Interviewer: A phenylalanine sits on a strand of our target, near a pair of aspartates. The protein is an archaeal polymerase nucleotidyl transferase domain-containing protein, possibly just one domain of it.

The target sequence is: MEKQMKEGGILAIQKTGNVSFYTASRSEKYLLEKKLYNIRQLHESGLIEYIRIELSNPAIVLFGSYARGEDTEESDIDIYIETPSKNKAVLAKYEKQLKRKIQVFQHKNIKEITNLHLANNIINGLTLNNYIEVFT

The starting nanobody, numbered sequentially rather than by an antibody scheme, is: EVQLVESGGGVVQPGGSLRLSCVASRISLSDAVIAWYRQTPGNQRDWLATIYDGDSTNYADSVKGRFTVSRDNAKNTVYLQMNSLRPEDTALYYCRDFGYGYWGQGTLVTVSS

The two are predicted to dock like this:
Amino acid sequence: MEKQMKEGGILAIQKTGNVSFYTASRSEKYLLEKKLYNIRQLHESGLIEYIRIELSNPAIVLFGSYARGEDTEESDIDIYIETPSKNKAVLAKYEKQLKRKIQVFQHKNIKEITNLHLANNIINGLTLNNYIEVFT
Amino acid sequence: EVQLVESGGGVVQPGGSLRLSCVASRISLSDAVIAWYRQTPGNQRDWLATIYDGDSTNYADSVKGRFTVSRDNAKNTVYLQMNSLRPEDTALYYCRDFGYGYWGQGTLVTVSS
Repeated sequence: MEKQMKEGGILAIQKTGNVSFYTASRSEKYLLEKKLYNIRQLHESGLIEYIRIELSNPAIVLFGSYARGEDTEESDIDIYIETPSKNKAVLAKYEKQLKRKIQVFQHKNIKEITNLHLANNIINGLTLNNYIEVFT
Repeated sequence: EVQLVESGGGVVQPGGSLRLSCVASRISLSDAVIAWYRQTPGNQRDWLATIYDGDSTNYADSVKGRFTVSRDNAKNTVYLQMNSLRPEDTALYYCRDFGYGYWGQGTLVTVSS
């Protein structure tokens, strides 16, 4: 399904053979509108509410290209969940609805992540529910 | 400059095995979160497997039991061992790093009789 974001962005047309493709400019305004659209899609799918209920109101942080509005159709949705719960969310329904793999990083706290670049990506992500404590 | 490079692709008969390598320059893979994907012409990339910074793993149903991801810290390499290969496994295979967000350029696997 083709997505068009003409308000607040710049669309460029690329032609490949007999098929015309719309590509959006990576302007600052486009990136903002894309990330807002992405956030809305996550909420409207019911994913955020489901995780909130299933894992007892955890911190939920969206990071990676989907959070920055830099995603392509091939990009995953990268989510960090901070919870003491050992339960895991069942995501297949939402992956089908969103037509994307959802990559989940679930820990009791951010300090359990040993890869500091990954931890920085998460810390600089978009908090969609509750909050994370980075310093104690 | 940092690059991920996949290698080990090739032509193999159905039922055969291959081991792919993901090697990084200038970054350590010892605690990297690395995922493998594949792509066929005209289709989006499909996620296959992930190895996490604690060496736990997760697999797509389509490859579970046939593919194994592993890490060799001495060689700064993440592997994808592919067994019991089928013609539908023919694809371009990529590795992705979640820390830096880098992708490799891909290595081609062809499974044909």

Designer: Every structure and outcome here is a model's prediction, and experiments might disagree. That phenylalanine is the target's Phe105, and the aspartates are Asp76 and Asp78. Nearby, its Thr114 and Asn115 lie in a loop, followed by helical His117, Leu118 and Asn121.

Interviewer: The first mutation to the binder is Tyr52Val, in CDR2. What happens?

Designer: The tyrosine rests against target Phe105. The variant is far inferior by the score, with no reliable pose. Valine may be a poor fit here, though one trial cannot say why.

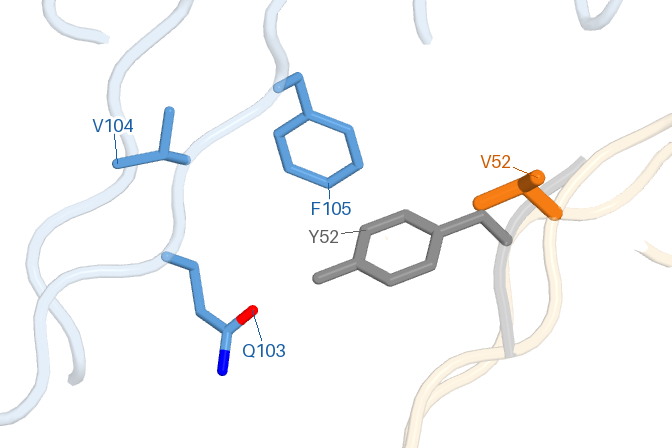
Tyr52Val near Gln103 and Phe105, with the old side chain gray, the new one orange and target residues blue. Only one of the repeated predictions is pictured each time, with dashes for its possible hydrogen bonds; the text goes by what most predictions agree on, which may be fewer bonds.

Interviewer: What about Ala32Ser, Tyr52Asn and Asn58Asp together?

Designer: Ala32 in CDR1 grazes target Asn115, Tyr52 meets Phe105, and Asn58 in CDR2 has no lasting contact. By the score, this is much inferior. The model cannot place it confidently, and no single mutation can be blamed.

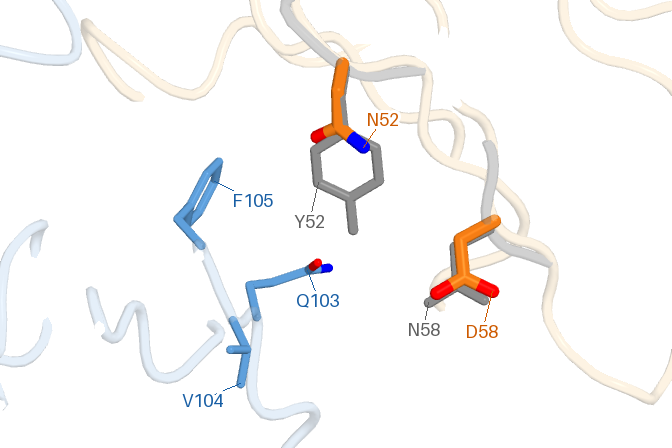
Tyr52Asn and Asn58Asp, overlaid on the earlier pose near target Gln103 and Phe105.

Interviewer: And Gly101Asp, in CDR3?

Designer: The glycine makes no regular contact. This mutation is superior by the score and enters the working design. The aspartate forms a salt bridge with target Arg68, which probably outweighs both its closeness to the like-charged Asp78 and the loss of binder Gly99's backbone hydrogen bond to Asn121.

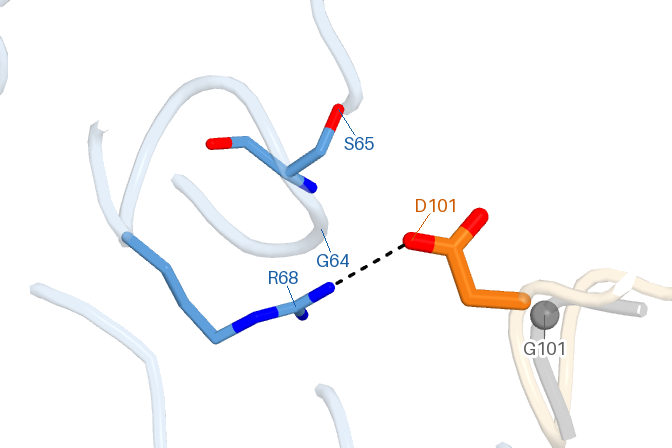
Gly101Asp beside target Gly64, Ser65 and Arg68.

Interviewer: How do Phe98Val and Asp101Asn fare?

Designer: In CDR3, Phe98 lies against target Asp78, Gln103 and Phe105, with its backbone hydrogen-bonded to Asn121, while Asp101 pairs with Arg68. The result is far inferior by the score, and its pose is uncertain. Removing the ring, the charge or both could be responsible.

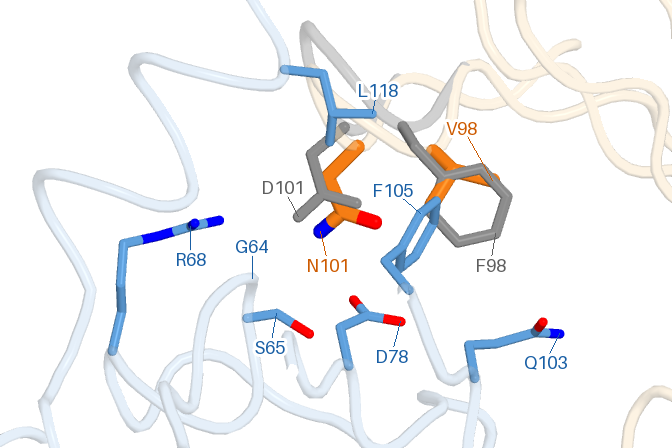
Phe98Val and Asp101Asn, overlaid on the earlier pose near target Arg68, Asp78 and Phe105.

Interviewer: Next come Ala32His, Gly99Tyr and Tyr100Thr.

Designer: Ala32 brushes target Asn115. In CDR3, Gly99 skims Asn115, His117, Leu118 and Asn121, and Tyr100 leans on and hydrogen-bonds to His117. The score rates the trio as greatly inferior, and no dependable pose emerges. Crowding at position 99 is one possibility.

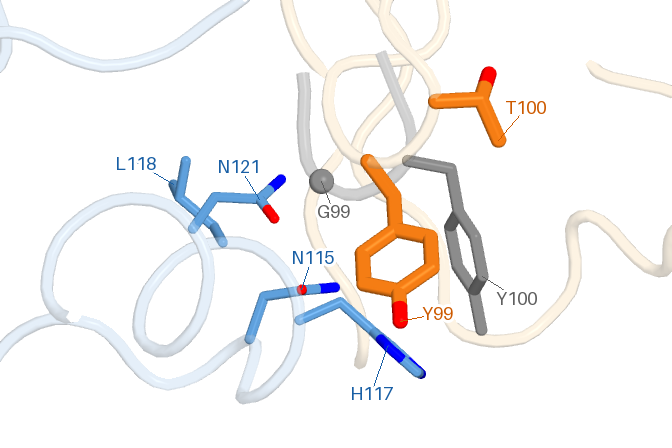
Gly99Tyr and Tyr100Thr near target Asn115, His117, Leu118 and Asn121.

Interviewer: What of Thr50Asn with Gly99Phe?

Designer: Thr50 in CDR2 just reaches target Gln103, and Gly99 lies close to the helix. This pair is also far inferior by the score, without a trustworthy pose. Both aromatic replacements suggest little room at 99, but neither is tested alone.

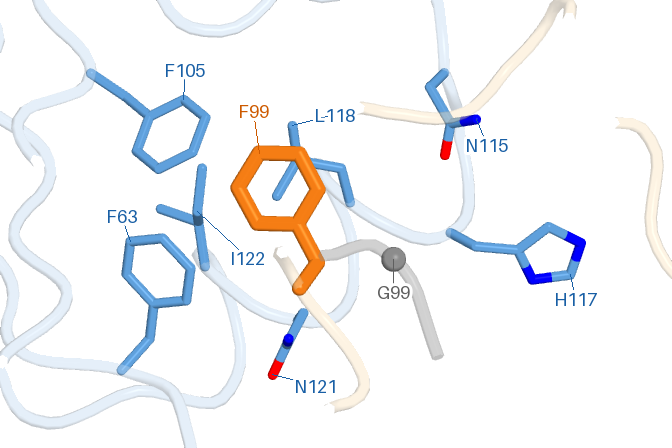
Gly99Phe, overlaid on the earlier pose near target His117, Leu118 and Asn121.

Interviewer: Then Asp31Leu with Phe98Tyr?

Designer: Asp31 in CDR1 presses on target Asn115 and hydrogen-bonds to it through both backbone and side chain. Phe98 sits among Asp78, Gln103 and Phe105. The variant is inferior by a wide margin on the score and cannot be placed reliably. Leucine cannot make the side-chain bond, though the tyrosine could equally be responsible.

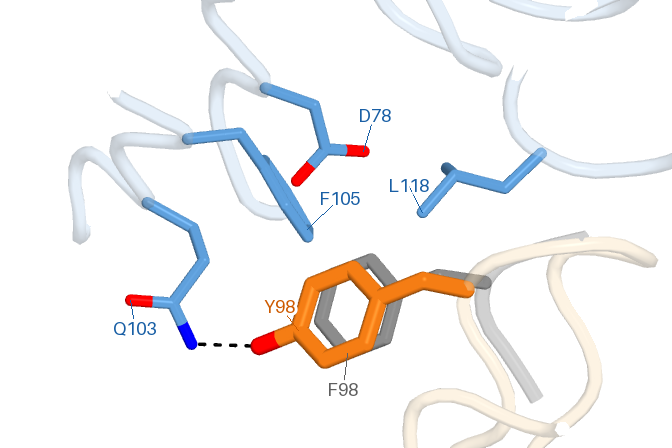
Phe98Tyr among target Asp78, Gln103, Phe105 and Leu118.

Interviewer: What do Val33Ile and Arg96Lys do?

Designer: Val33 in CDR1 nestles against target Phe105 and Leu118, and Arg96 in CDR3 forms salt bridges with Asp76 and Asp78. By the score, the pair is far inferior. Isoleucine keeps valine's contacts and adds Asn115, but lysine hardly reaches the aspartates. That points to position 96, where arginine's broad guanidinium group may span carboxylates that a single amine cannot.

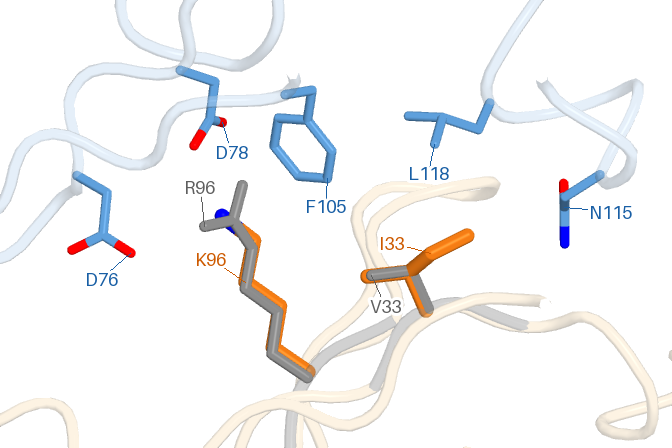
Val33Ile and Arg96Lys near target Asp76, Asp78, Phe105 and Leu118.

Interviewer: And Tyr52Asn by itself?

Designer: The tyrosine's partner is still target Phe105. This variant is about level by the score and is not kept. Asparagine only grazes Phe105, so the binder's ring looks dispensable, and the contacts do not explain why valine fares so differently. Suspicion in the earlier triple shifts toward Ala32Ser or Asn58Asp.

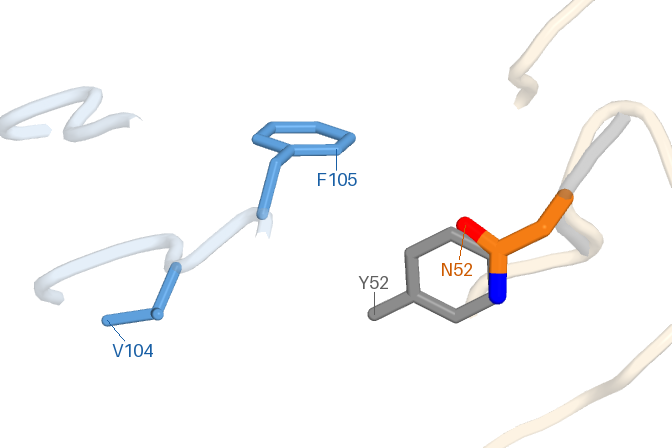
Tyr52Asn beside target Val104 and Phe105.

Interviewer: How about Asp31Asn with Gly54Asp?

Designer: Asp31 holds target Asn115, while Gly54 in CDR2 has no steady partner. Together they are superior by the score, and both join the working design. Asn31 keeps the Asn115 contacts and adds a hydrogen bond to the backbone of Thr114, plausibly because an amide can donate as well as accept. Asp54 makes no stable contact, but its contribution cannot be separated out.

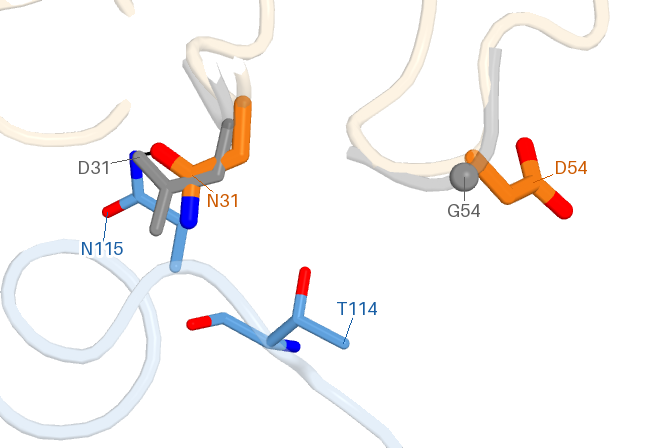
Asp31Asn and Gly54Asp with target Thr114 and Asn115.

Interviewer: What does Phe98Tyr do alone?

Designer: The phenylalanine contacts target Asp78, Gln103 and Phe105. Adding the hydroxyl leaves the design far inferior by the score. Tyrosine gains a hydrogen bond to Gln103 and keeps the backbone bond to Asn121, but no longer rests on Asp78. The site seems closely fitted to phenylalanine, and an extra hydrogen bond does not guarantee better predicted binding.

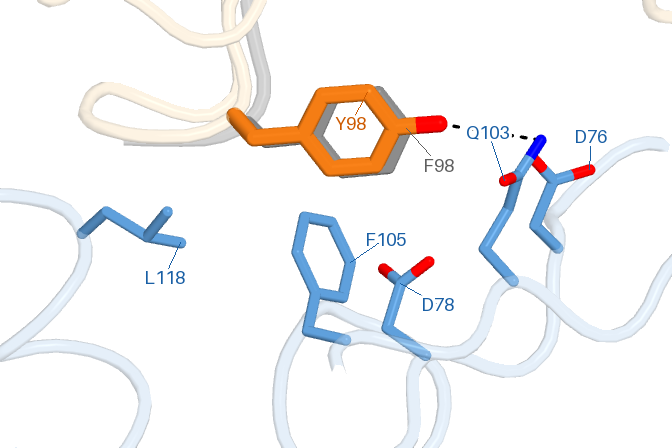
Phe98Tyr near target Asp76, Asp78, Gln103 and Phe105.

Interviewer: And Arg96His with Phe98Asn?

Designer: Arg96 bridges the target's two aspartates, and Phe98 fills the space beside Phe105. The score finds this much inferior, and the pose is unresolved. Histidine is shorter and mostly neutral, and asparagine lacks the ring, so either could be the cause.

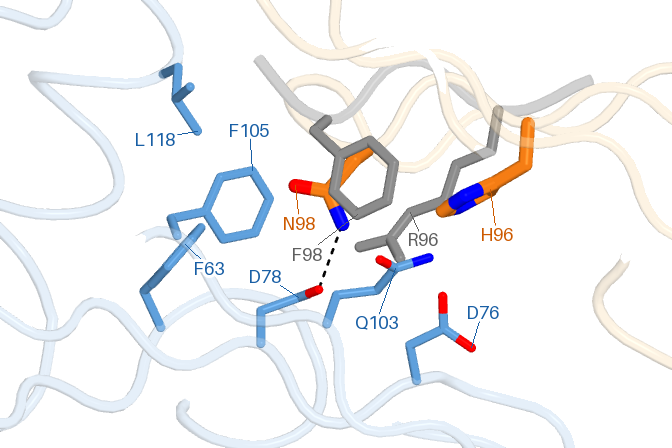
Arg96His and Phe98Asn near target Asp76, Asp78 and Phe105.

Interviewer: What about Thr57Ile, in CDR2?

Designer: The threonine has no consistent target contact. The score is essentially unchanged, so the working design stands. Isoleucine finds no partner either, which probably explains the indifference. Binder Asp101 is no longer close to target Asp78, with no evident benefit.

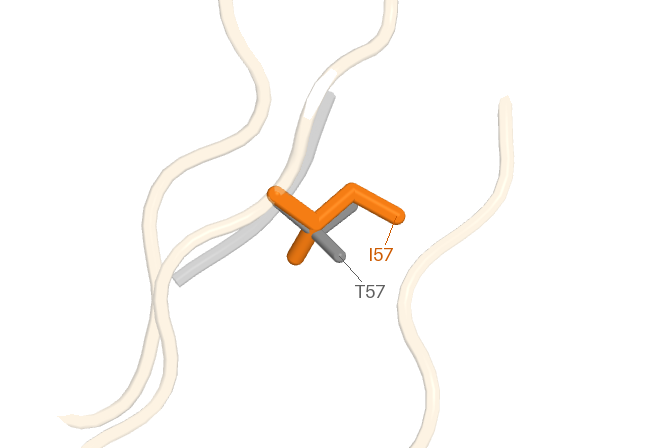
Thr57Ile, with no target residue near enough to draw.

Interviewer: Now take Ser28Asp, Tyr52Asn and Tyr100Thr.

Designer: Ser28 in CDR1 has no lasting contact, while Tyr52 rests on target Phe105 and Tyr100 on His117. The combination is superior by the score, and all three are carried forward. Asp28 finds no partner, and Asn52 and Thr100 only brush their neighbors, but binder Asp101 gains a hydrogen bond to target Asn121. CDR3 may settle better against the helix, though no single mutation can take the credit.

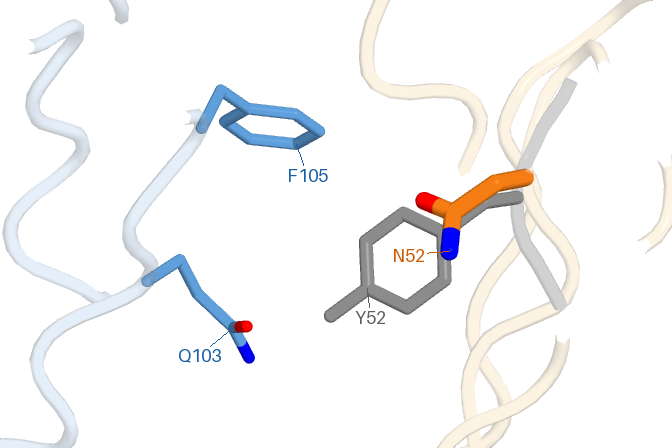
Tyr52Asn near target Gln103 and Phe105.

Interviewer: What follows from Val33Thr?

Designer: The valine touches target Phe105 and Leu118. Threonine is inferior by the score. It keeps Phe105 but loses Leu118, and binder Asp53 loses its hydrogen bond to the backbone of Asn115. Binder Arg45 gains a salt bridge to Glu74 and Thr100 packs against His117, without making up the difference. A hydroxyl in place of a methyl probably suits this hydrophobic patch poorly.

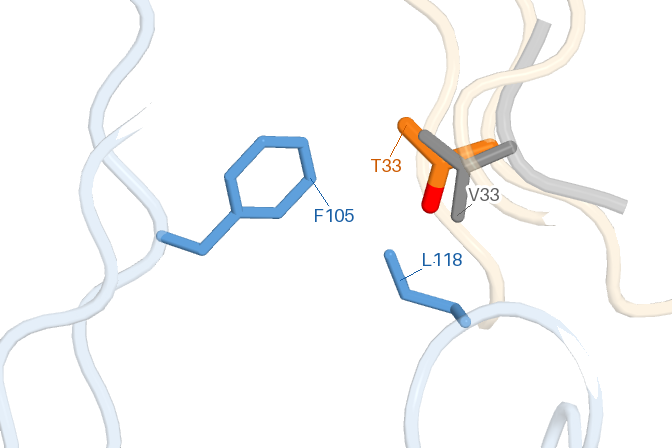
Val33Thr against target Phe105 and Leu118.

Interviewer: And Asn31Gln, Asp53Arg and Phe98Val?

Designer: Asn31 and CDR2's Asp53 both hydrogen-bond to target Thr114 and Asn115, and Phe98 adjoins Phe105. By the score the variant is far inferior, with no convincing pose. Longer side chains might disrupt the loop contacts, but the missing ring confounds that reading.

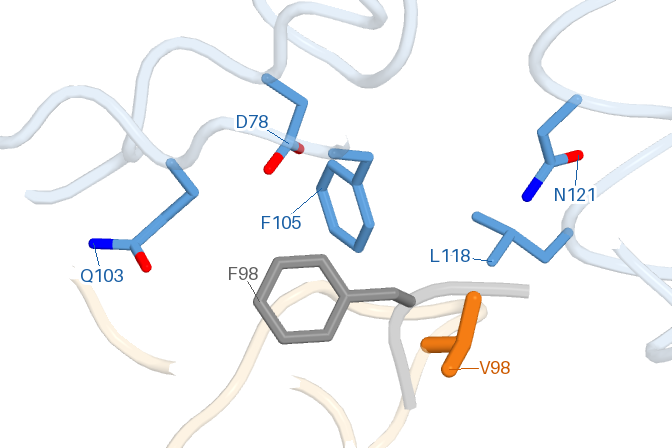
Phe98Val near target Asp78, Gln103, Phe105 and Asn121.

Interviewer: How do Asn31Arg, Phe98Thr and Thr100Leu compare?

Designer: Asn31 grips that same target loop, Phe98 lies against the strands, and Thr100 grazes His117. This set is greatly inferior by the score, and its placement is unreliable. Losing the ring is again a likely contributor, though it is not isolated.

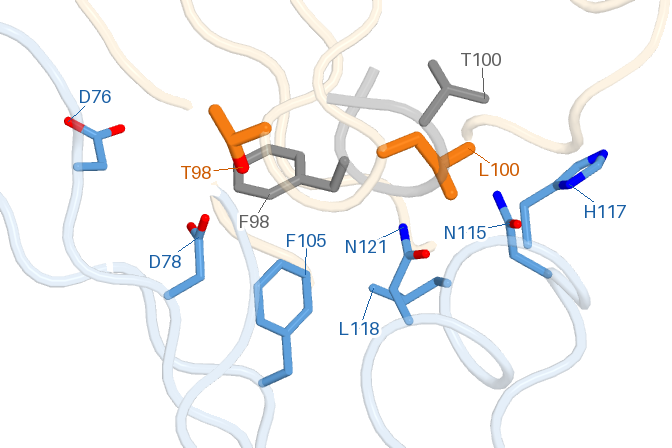
Phe98Thr and Thr100Leu near target Asp78, Phe105 and His117.

Interviewer: And Phe98Val on its own?

Designer: The ring meets target Asp78, Gln103 and Phe105. Valine alone is far inferior by the score and leaves no credible pose. It is hydrophobic but presumably too small to span those residues. This mutation could account for both earlier combinations containing it, so they say little about their other mutations.

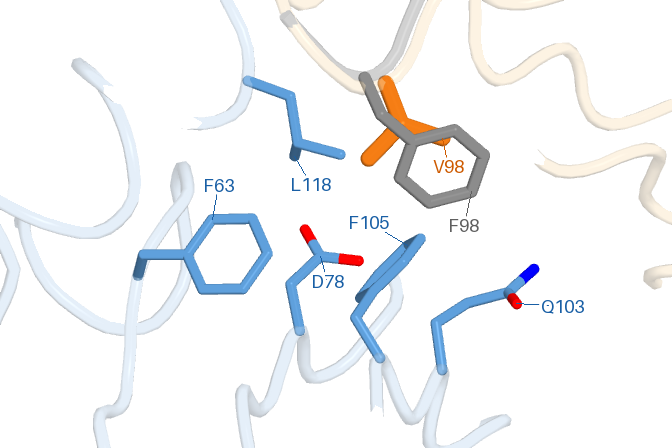
Phe98Val among target Asp78, Gln103, Phe105 and Leu118.

Interviewer: Which design comes out best overall?

Designer: The one carrying Ser28Asp, Asp31Asn, Tyr52Asn, Gly54Asp, Tyr100Thr and Gly101Asp. It is far superior to the start by the score, and its predicted interface is confident.

Its sequence is: EVQLVESGGGVVQPGGSLRLSCVASRIDLSNAVIAWYRQTPGNQRDWLATINDDDSTNYADSVKGRFTVSRDNAKNTVYLQMNSLRPEDTALYYCRDFGTDYWGQGTLVTVSS

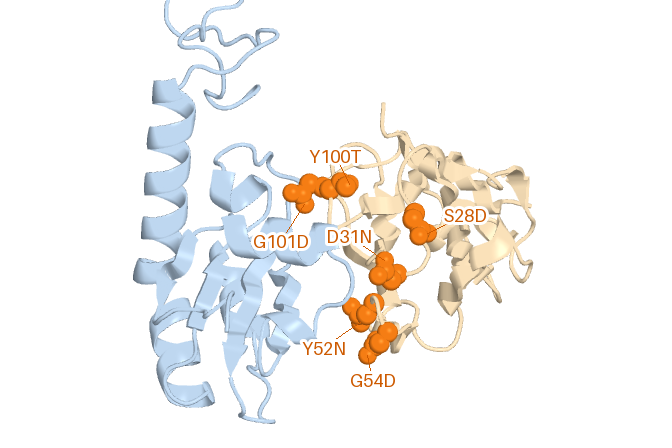
The final complex, with the target pale blue, the binder pale orange and side chains that differ from the start as orange spheres.

Interviewer: So what does this target want from a binder?

Designer: The predictions favor phenylalanine at binder position 98, against target Asp78, Gln103 and Phe105, with a hydrophobic side chain such as valine at 33 covering Phe105 and Leu118. They favor arginine at 96 for the target's Asp76 and Asp78, and aspartate at 101 for its Arg68 and Asn121. Short polar side chains, Asn31 and Asp53, hold the target loop at Thr114 and Asn115. The binder's framework, never varied here, adds Tyr37 against target Asp76, Gln39, Gln44 and Arg45 around Glu73 and Glu74, and Trp47 against Lys101 and Gln103.

The binder needs no aromatic ring at 52 or 100. The predictions argue against replacing Phe98, even with tyrosine, and against threonine at 33 or valine at 52. Less certainly, since the evidence comes from combined mutations, they disfavor replacing Arg96 or putting a bulky residue at 99.